Designing a minibinder against Enhancer of rudimentary homolog

A binder that lies across a β-sheet has to cover nonpolar side chains while finding partners for the charges and backbone groups around them. This site on Enhancer of rudimentary homolog poses that problem, mixing leucine, valine and tyrosine with acidic and basic residues. Every structure and binding outcome described here comes from computation, not from experiment.

The target sequence is: MSDKVHTILLVQPNRRPESRTYGDFEHVDDALEGVCKFYEEQLKRQNPHHEQITYDISQLFDFVDSLTDLVILVFRKSSESYEPQNKDWIKEKIYHLLKKQAGGN

The starting 89-residue binder is: QLAKELDKFRGMEPERLRKIVRGLSRNPEIRGWFIVYLYLALIANFGAKEEEEYEEALRYVEEAYEEGYLSKEEYEEAKRIVEEARKRQ

Predicted complex (target, then binder):
């Protein structure tokens, strides 16, 4: 259970500037799930006849590395600003989130 | 065209954009083109609070170009956006 922390996801999936977009979320975990869902939507487009989408975490991390740009911005009351977090941080937090969901461990 | 992409941020409050730019400015390893894109969105959509913000935006555009985050075409367009916003003020 995460505290409410306004979180912004900035992404440029490919080299075209018009691919740039953002989303905002009430919790950090929601933004991390947003990254996972972004990959899942790509898999659905690439495999439109598959009933369910499955992937190894290494495939997800390769996807994250393939994005031209990716940053998550986490609001900090102490500085009244958004602290940016890089791909390595994002991958570590996704690993923890998915491990927790899969096993409860 | 960069100018059309900045319209995506018209729904974000200008003070929120300033808080984002503040955070990116403190993190040079991450800010890349993001600080340019968001600062330009702030300026183009809402205008600068003071003349110094135009100069600061231009410095970030120059830095991003020098570090390889902007093509020459993007660099020139970014500079035009700042100067056009400055003229409207």
């Amino acid at each position: 259970m995460s505290d409410k922390v306004h979180t912004i996801l900035l992404v440029q999936p490919n080299r075209r500037p018009e691919s740039r977009t953002y989303g905002d979320f009430e919790h950090v975990d929601d933004a991390l799930e947003g990254v996972c869902k972004f990959y899942e939507e790509q898999l659905k487009r690439q495999n439109p006849h598959h009933e369910q989408i499955t992937y190894d975490i290494s495939q997800l991390f390769d996807f994250v590395d393939s994005l031209t740009d990716l940053v998550i911005l986490v609001f900090r009351k102490s500085s009244e600003s958004y602290e940016p977090q890089n791909k390595d941080w994002i991958k570590e937090k996704i690993y923890h989130l998915l491990k927790k969901q899969a096993g409860g461990n | 065209q960069l100018a059309k992409e900045l319209d995506k941020f018209r729904g974000m409050e200008p003070e929120r954009l300033r808080k984002i730019v503040r955070g990116l400015s403190r993190n040079p390893e991450i800010r890349g083109w993001f600080i340019v894109y968001l600062y330009l969105a702030l300026i183009a959509n809402f205008g600068a609070k003071e003349e110094e913000e135009y100069e600061e935006a231009l410095r970030y555009v120059e830095e991003a170009y020098e570090e390889g985050y902007l093509s020459k075409e993007e660099y020139e367009e970014a500079k035009r956006i700042v100067e056009e916003a400055r003229k409207r003020q």

Each mutant is made from, and compared with, the best design so far, called the parent. All mutations are in the binder.

What do G23A and F34R do to affinity? They sharply reduce it, in the prediction. In helix 3, R34 keeps phenylalanine's contacts with target L10 and V71 and forms a salt bridge with D69, but brings charge against nonpolar side chains. In helix 2, A23 presses on target Y82, which glycine only grazed, and binder K19 loses its backbone hydrogen bond to that tyrosine. Either mutation could be responsible.

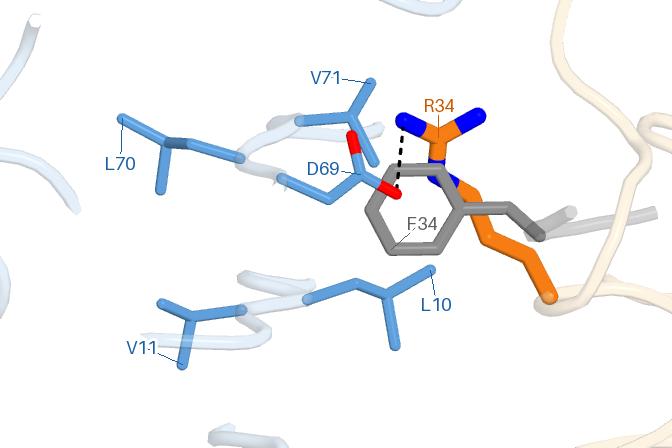
F34R, with the old side chain gray, the new one orange, and target L10, D69 and V71 among the blue residues. The close-ups each come from a single predicted structure, whose polar contacts are dashed; some don't hold up in repeat predictions, and the text doesn't count them.

Is complex formation favoured or disfavoured by E5N with I20A? It is predicted to be strongly favoured, and this mutant becomes the parent. In helix 1, N5 eases away from target P17 and E18, possibly relieving repulsion between glutamates. In helix 2, A20 keeps target Y82 but gives up I8 and L73, while binder M12 now reaches target I8. A smaller side chain may let the binder settle better.

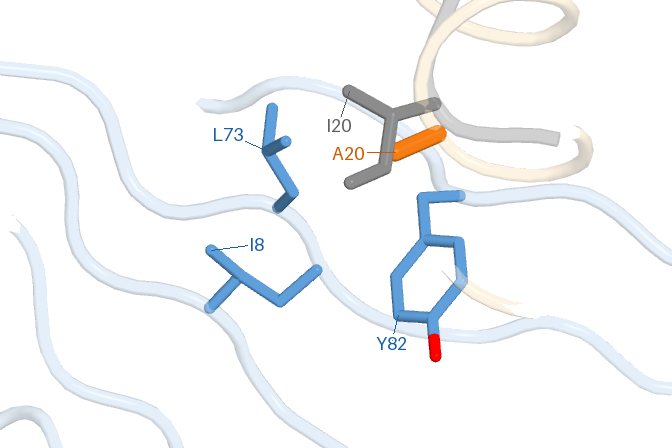
I20A beside target I8, L73 and Y82.

How would A20F and E74W change engagement with the target? They are expected to weaken it greatly. In the parent, A20 rests on target Y82, while E74 in helix 5 touches target P17 and forms a salt bridge with R20. The mutant cannot be placed reliably, so crowding by phenylalanine and loss of the charge pair are only plausible explanations.

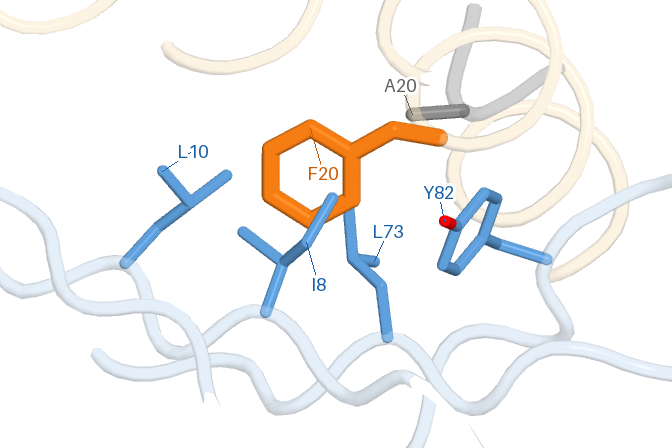
A20F laid onto the parent's pose, with target I8, L10, L73 and Y82.

How would F9W with W33F change the interaction? It likely wouldn't, by the prediction, and the parent stays. In helix 3, F33 still touches target R20 but lacks the ring NH and loses the hydrogen bonds to target Q12 and D69. In helix 1, W9 keeps target Y22 and adds L10, which may compensate.

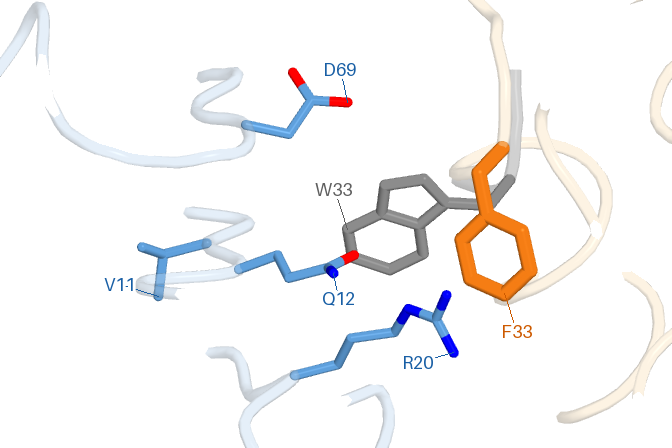
W33F beside target V11, Q12, R20 and D69.

Does the mutant carrying K19R and Y69M gain or lose affinity? It loses predicted affinity. In helix 2, R19 preserves the salt bridge to target E80 but loses contact with F75 and the backbone hydrogen bond to Y82. Loop residue M69 gains a backbone hydrogen bond to target R20. Charge alone may not be enough at position 19.

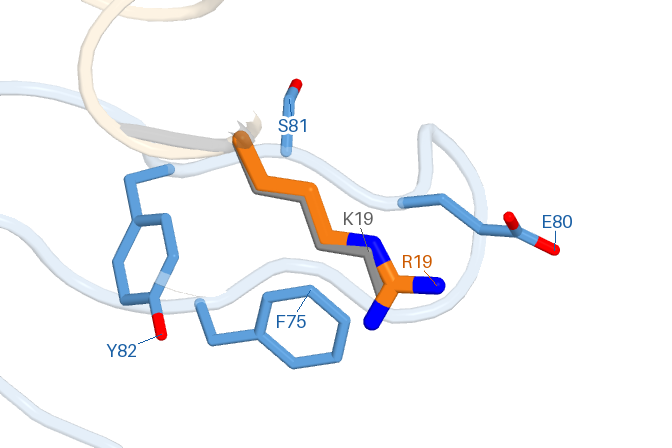
K19R beside target F75, E80, S81 and Y82.

Is it true that I30M and W33R would leave binding unaffected? No, modelled binding drops. Loop residue M30 extends its reach from target P84 to V71, Q85 and N86. R33, however, trades tryptophan's broad packing and hydrogen bonds for a salt bridge with target D69, probably a poor exchange.

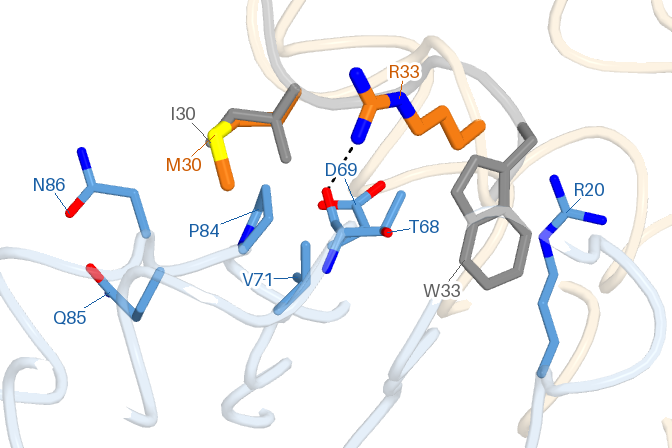
W33R and I30M with target R20, D69, V71, P84, Q85 and N86.

What do R22K and F34A do to affinity? They leave predicted affinity about where it is, and neither is kept. In helix 2, K22 still lies against target S81, while its hydrogen bond shifts from the backbone of E80 to that of S79. A34 gives up close contact with target L10, D69, L70 and V71, suggesting that the ring contributes less than its contacts imply.

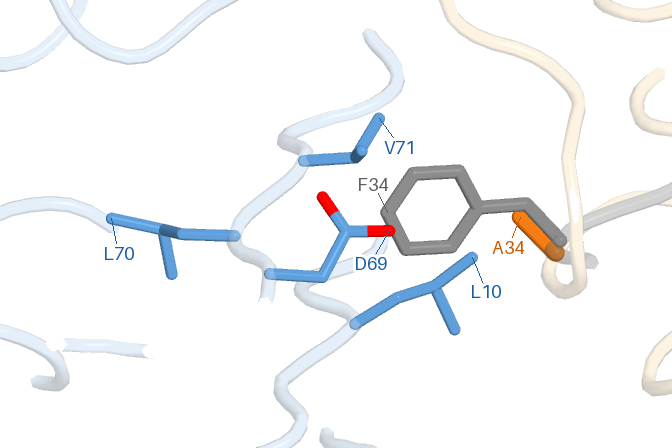
F34A beside target L10, D69, L70 and V71.

Do M12L and R16T favour or disfavour the complex? They favour it in the model, giving a new parent. Loop residue L12 keeps target Y22 and D24 but leaves I8, and T16 in helix 2 keeps target Y82 but leaves H6. These losses do not explain the gain. It may arise elsewhere, as binder F9 reaches target T21, and binder K8 and Y37 gain hydrogen bonds to target E18 and R20, respectively.

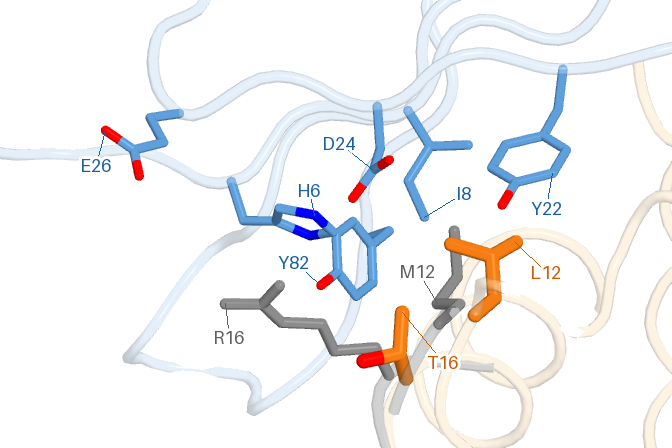
M12L and R16T with target H6, I8, Y22, D24 and Y82.

How would R31Y and Y69S, both in loops, change engagement? They weaken it greatly in the prediction. Y31 finds target P84 where arginine had no stable contact, but binder N27 and I30 lose that proline, as if displaced. S69 also loses the backbone hydrogen bond that Y69 makes to target R20 in this parent.

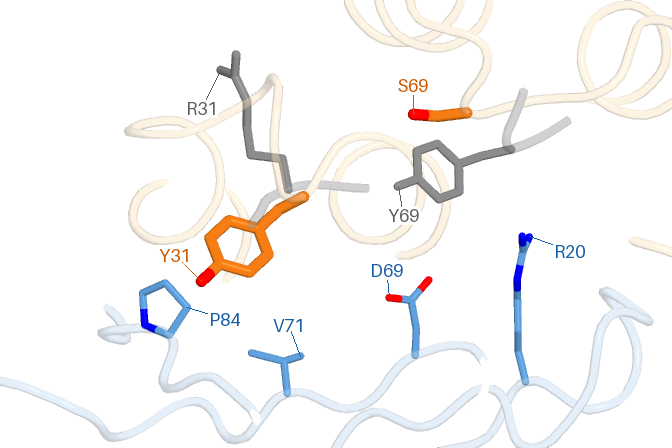
Y69S and R31Y with target R20, D69, V71 and P84.

How would R31Y paired with L38F change the interaction? It is expected to weaken it severely. Here Y31 finds no lasting partner, while F38 in helix 3 keeps target L10 and adds L73. Binder F9, A20 and W33 each lose some packing, so the extra bulk may unsettle the surrounding fit.

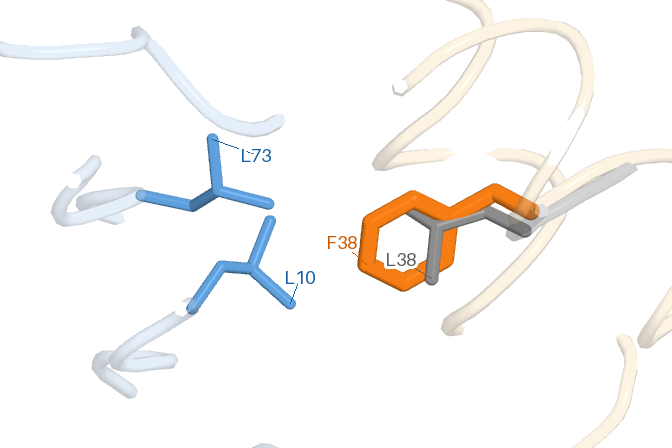
L38F beside target L10 and L73.

Does the mutant with F9S and K19L gain or lose affinity? It loses a great deal of predicted affinity. S9 merely brushes target Y22, where phenylalanine covered L10, T21 and Y22. L19 keeps the backbone hydrogen bond to target Y82 but cannot form the salt bridge with E80. Both losses could matter.

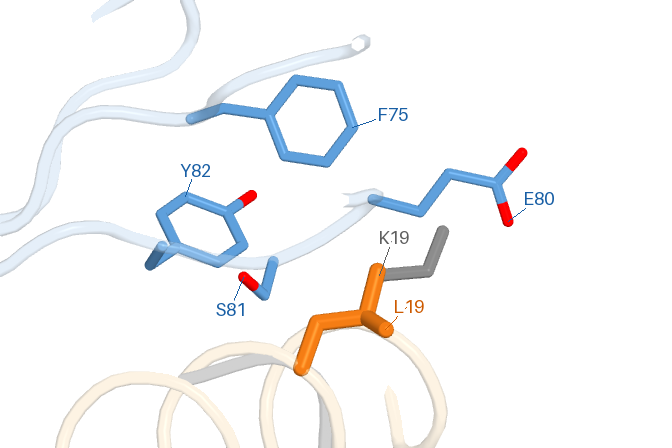
K19L beside target F75, E80, S81 and Y82.

Would I30T and F34V leave binding unaffected? Yes, computed binding is essentially unchanged, and the parent stays. Each smaller side chain covers less surface, with T30 keeping only target P84 and V34 only target L10. Binder W33 now also reaches that leucine, perhaps making up part of the difference.

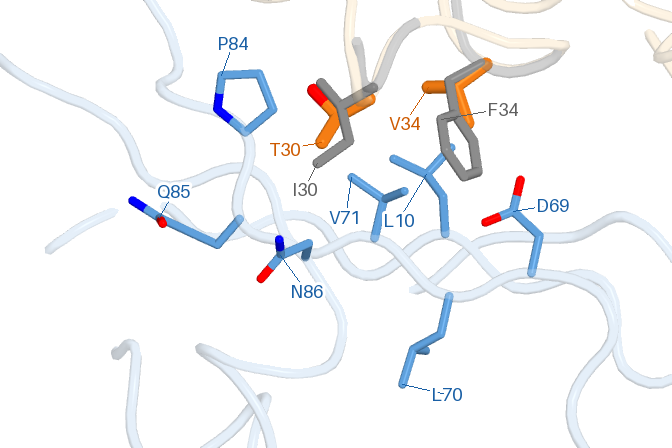
F34V and I30T with target L10, D69, V71, P84 and N86.

What do R22S and G23L do to affinity? They are predicted to reduce it drastically. In the parent, R22 hydrogen-bonds to the backbone of target E80, and G23 lies just off target S81, Y82 and P84. Leucine may not fit that gap, although the mutant has no dependable bound structure to confirm this.

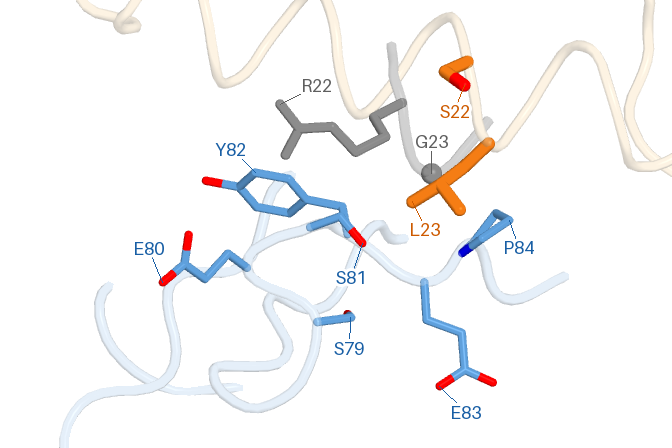
G23L and R22S beside target residues S79 through P84.

Is complex formation favoured or disfavoured by I30E with F34A? Neither, according to the model, so the parent is retained. E30 holds on to target P84 but releases V71 and N86, and A34 only skims target L10. Again, large nonpolar side chains seem dispensable at these positions.

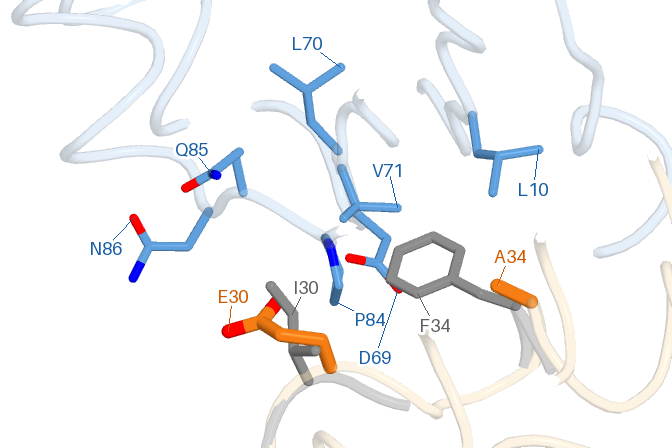
I30E and F34A with target L10, D69, V71, P84 and N86.

How would K8S and N27I change engagement? They weaken modelled engagement. In helix 1, K8 hydrogen-bonds to the backbone of target E18 and R20, whereas S8 makes a backbone hydrogen bond to target Y22 instead. Loop residue I27 touches target P84 as asparagine did, so losing lysine's reach seems the likelier cause.

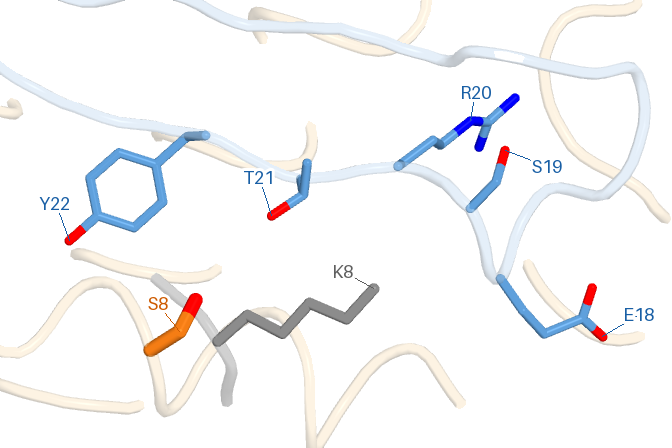
K8S beside target E18, R20 and Y22.

How would N5L with F34L alter the interaction? It would weaken it, by the prediction. L5 still touches target E18 but loses asparagine's hydrogen bond to the backbone of P17. L34 keeps target L10 and V71 while leaving D69 and L70. Since alanine and valine appear tolerated at position 34, suspicion falls more on N5L.

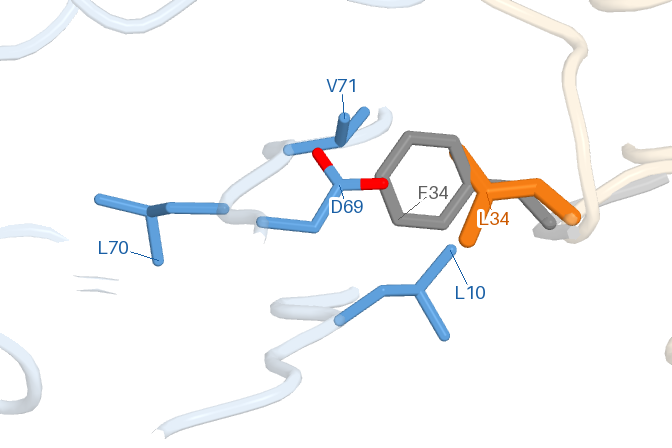
F34L beside target L10, D69, L70 and V71.

Does the mutant carrying G11W and W33Q gain or lose affinity? It is predicted to lose it. Loop residue W11, like glycine, hardly meets target Y22. Q33 hydrogen-bonds to target Q12, R20 and D69, but retains close packing only with D69. Polar contacts apparently do not replace the aromatic surface.

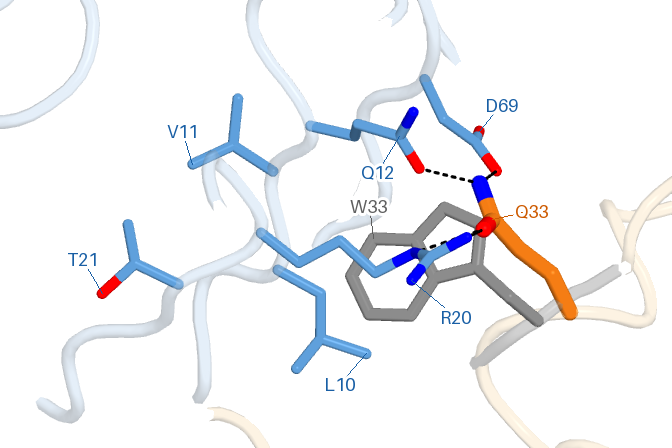
W33Q beside target V11, Q12, R20 and D69.

The best design overall carries E5N, M12L, R16T and I20A. It is predicted to bind far better than the starting design, and its interface is modelled with confidence.

Its sequence is: QLAKNLDKFRGLEPETLRKAVRGLSRNPEIRGWFIVYLYLALIANFGAKEEEEYEEALRYVEEAYEEGYLSKEEYEEAKRIVEEARKRQ

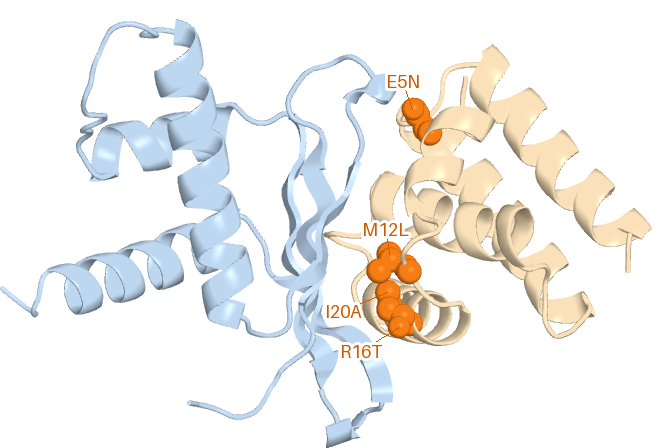
The final complex, with the target pale blue, the binder pale orange, and the side chains changed by E5N, M12L, R16T and I20A as orange spheres.

What, then, does this target want? Because the mutations come in pairs, preferences at single positions remain inferences. The predictions favour aromatic side chains at binder position 9, over target L10 and Y22, and at position 33, against target R20. They favour lysine at 8 to reach the target backbone, and at 19 to pair with target E80 while the main chain bonds to Y82. They also prefer neutral, polar asparagine at 5 together with small alanine at 20, and leucine at 12 together with threonine at 16.

Binder positions 30 and 34 are more forgiving and accept smaller side chains. The predictions argue against enlarging binder A20, G23 or L38, placing tyrosine at 31, or replacing the rings at 9 and 33 with polar groups. Overall, they favour keeping helix 2 compact where it faces target Y82, with aromatic packing and well-placed polar contacts around it.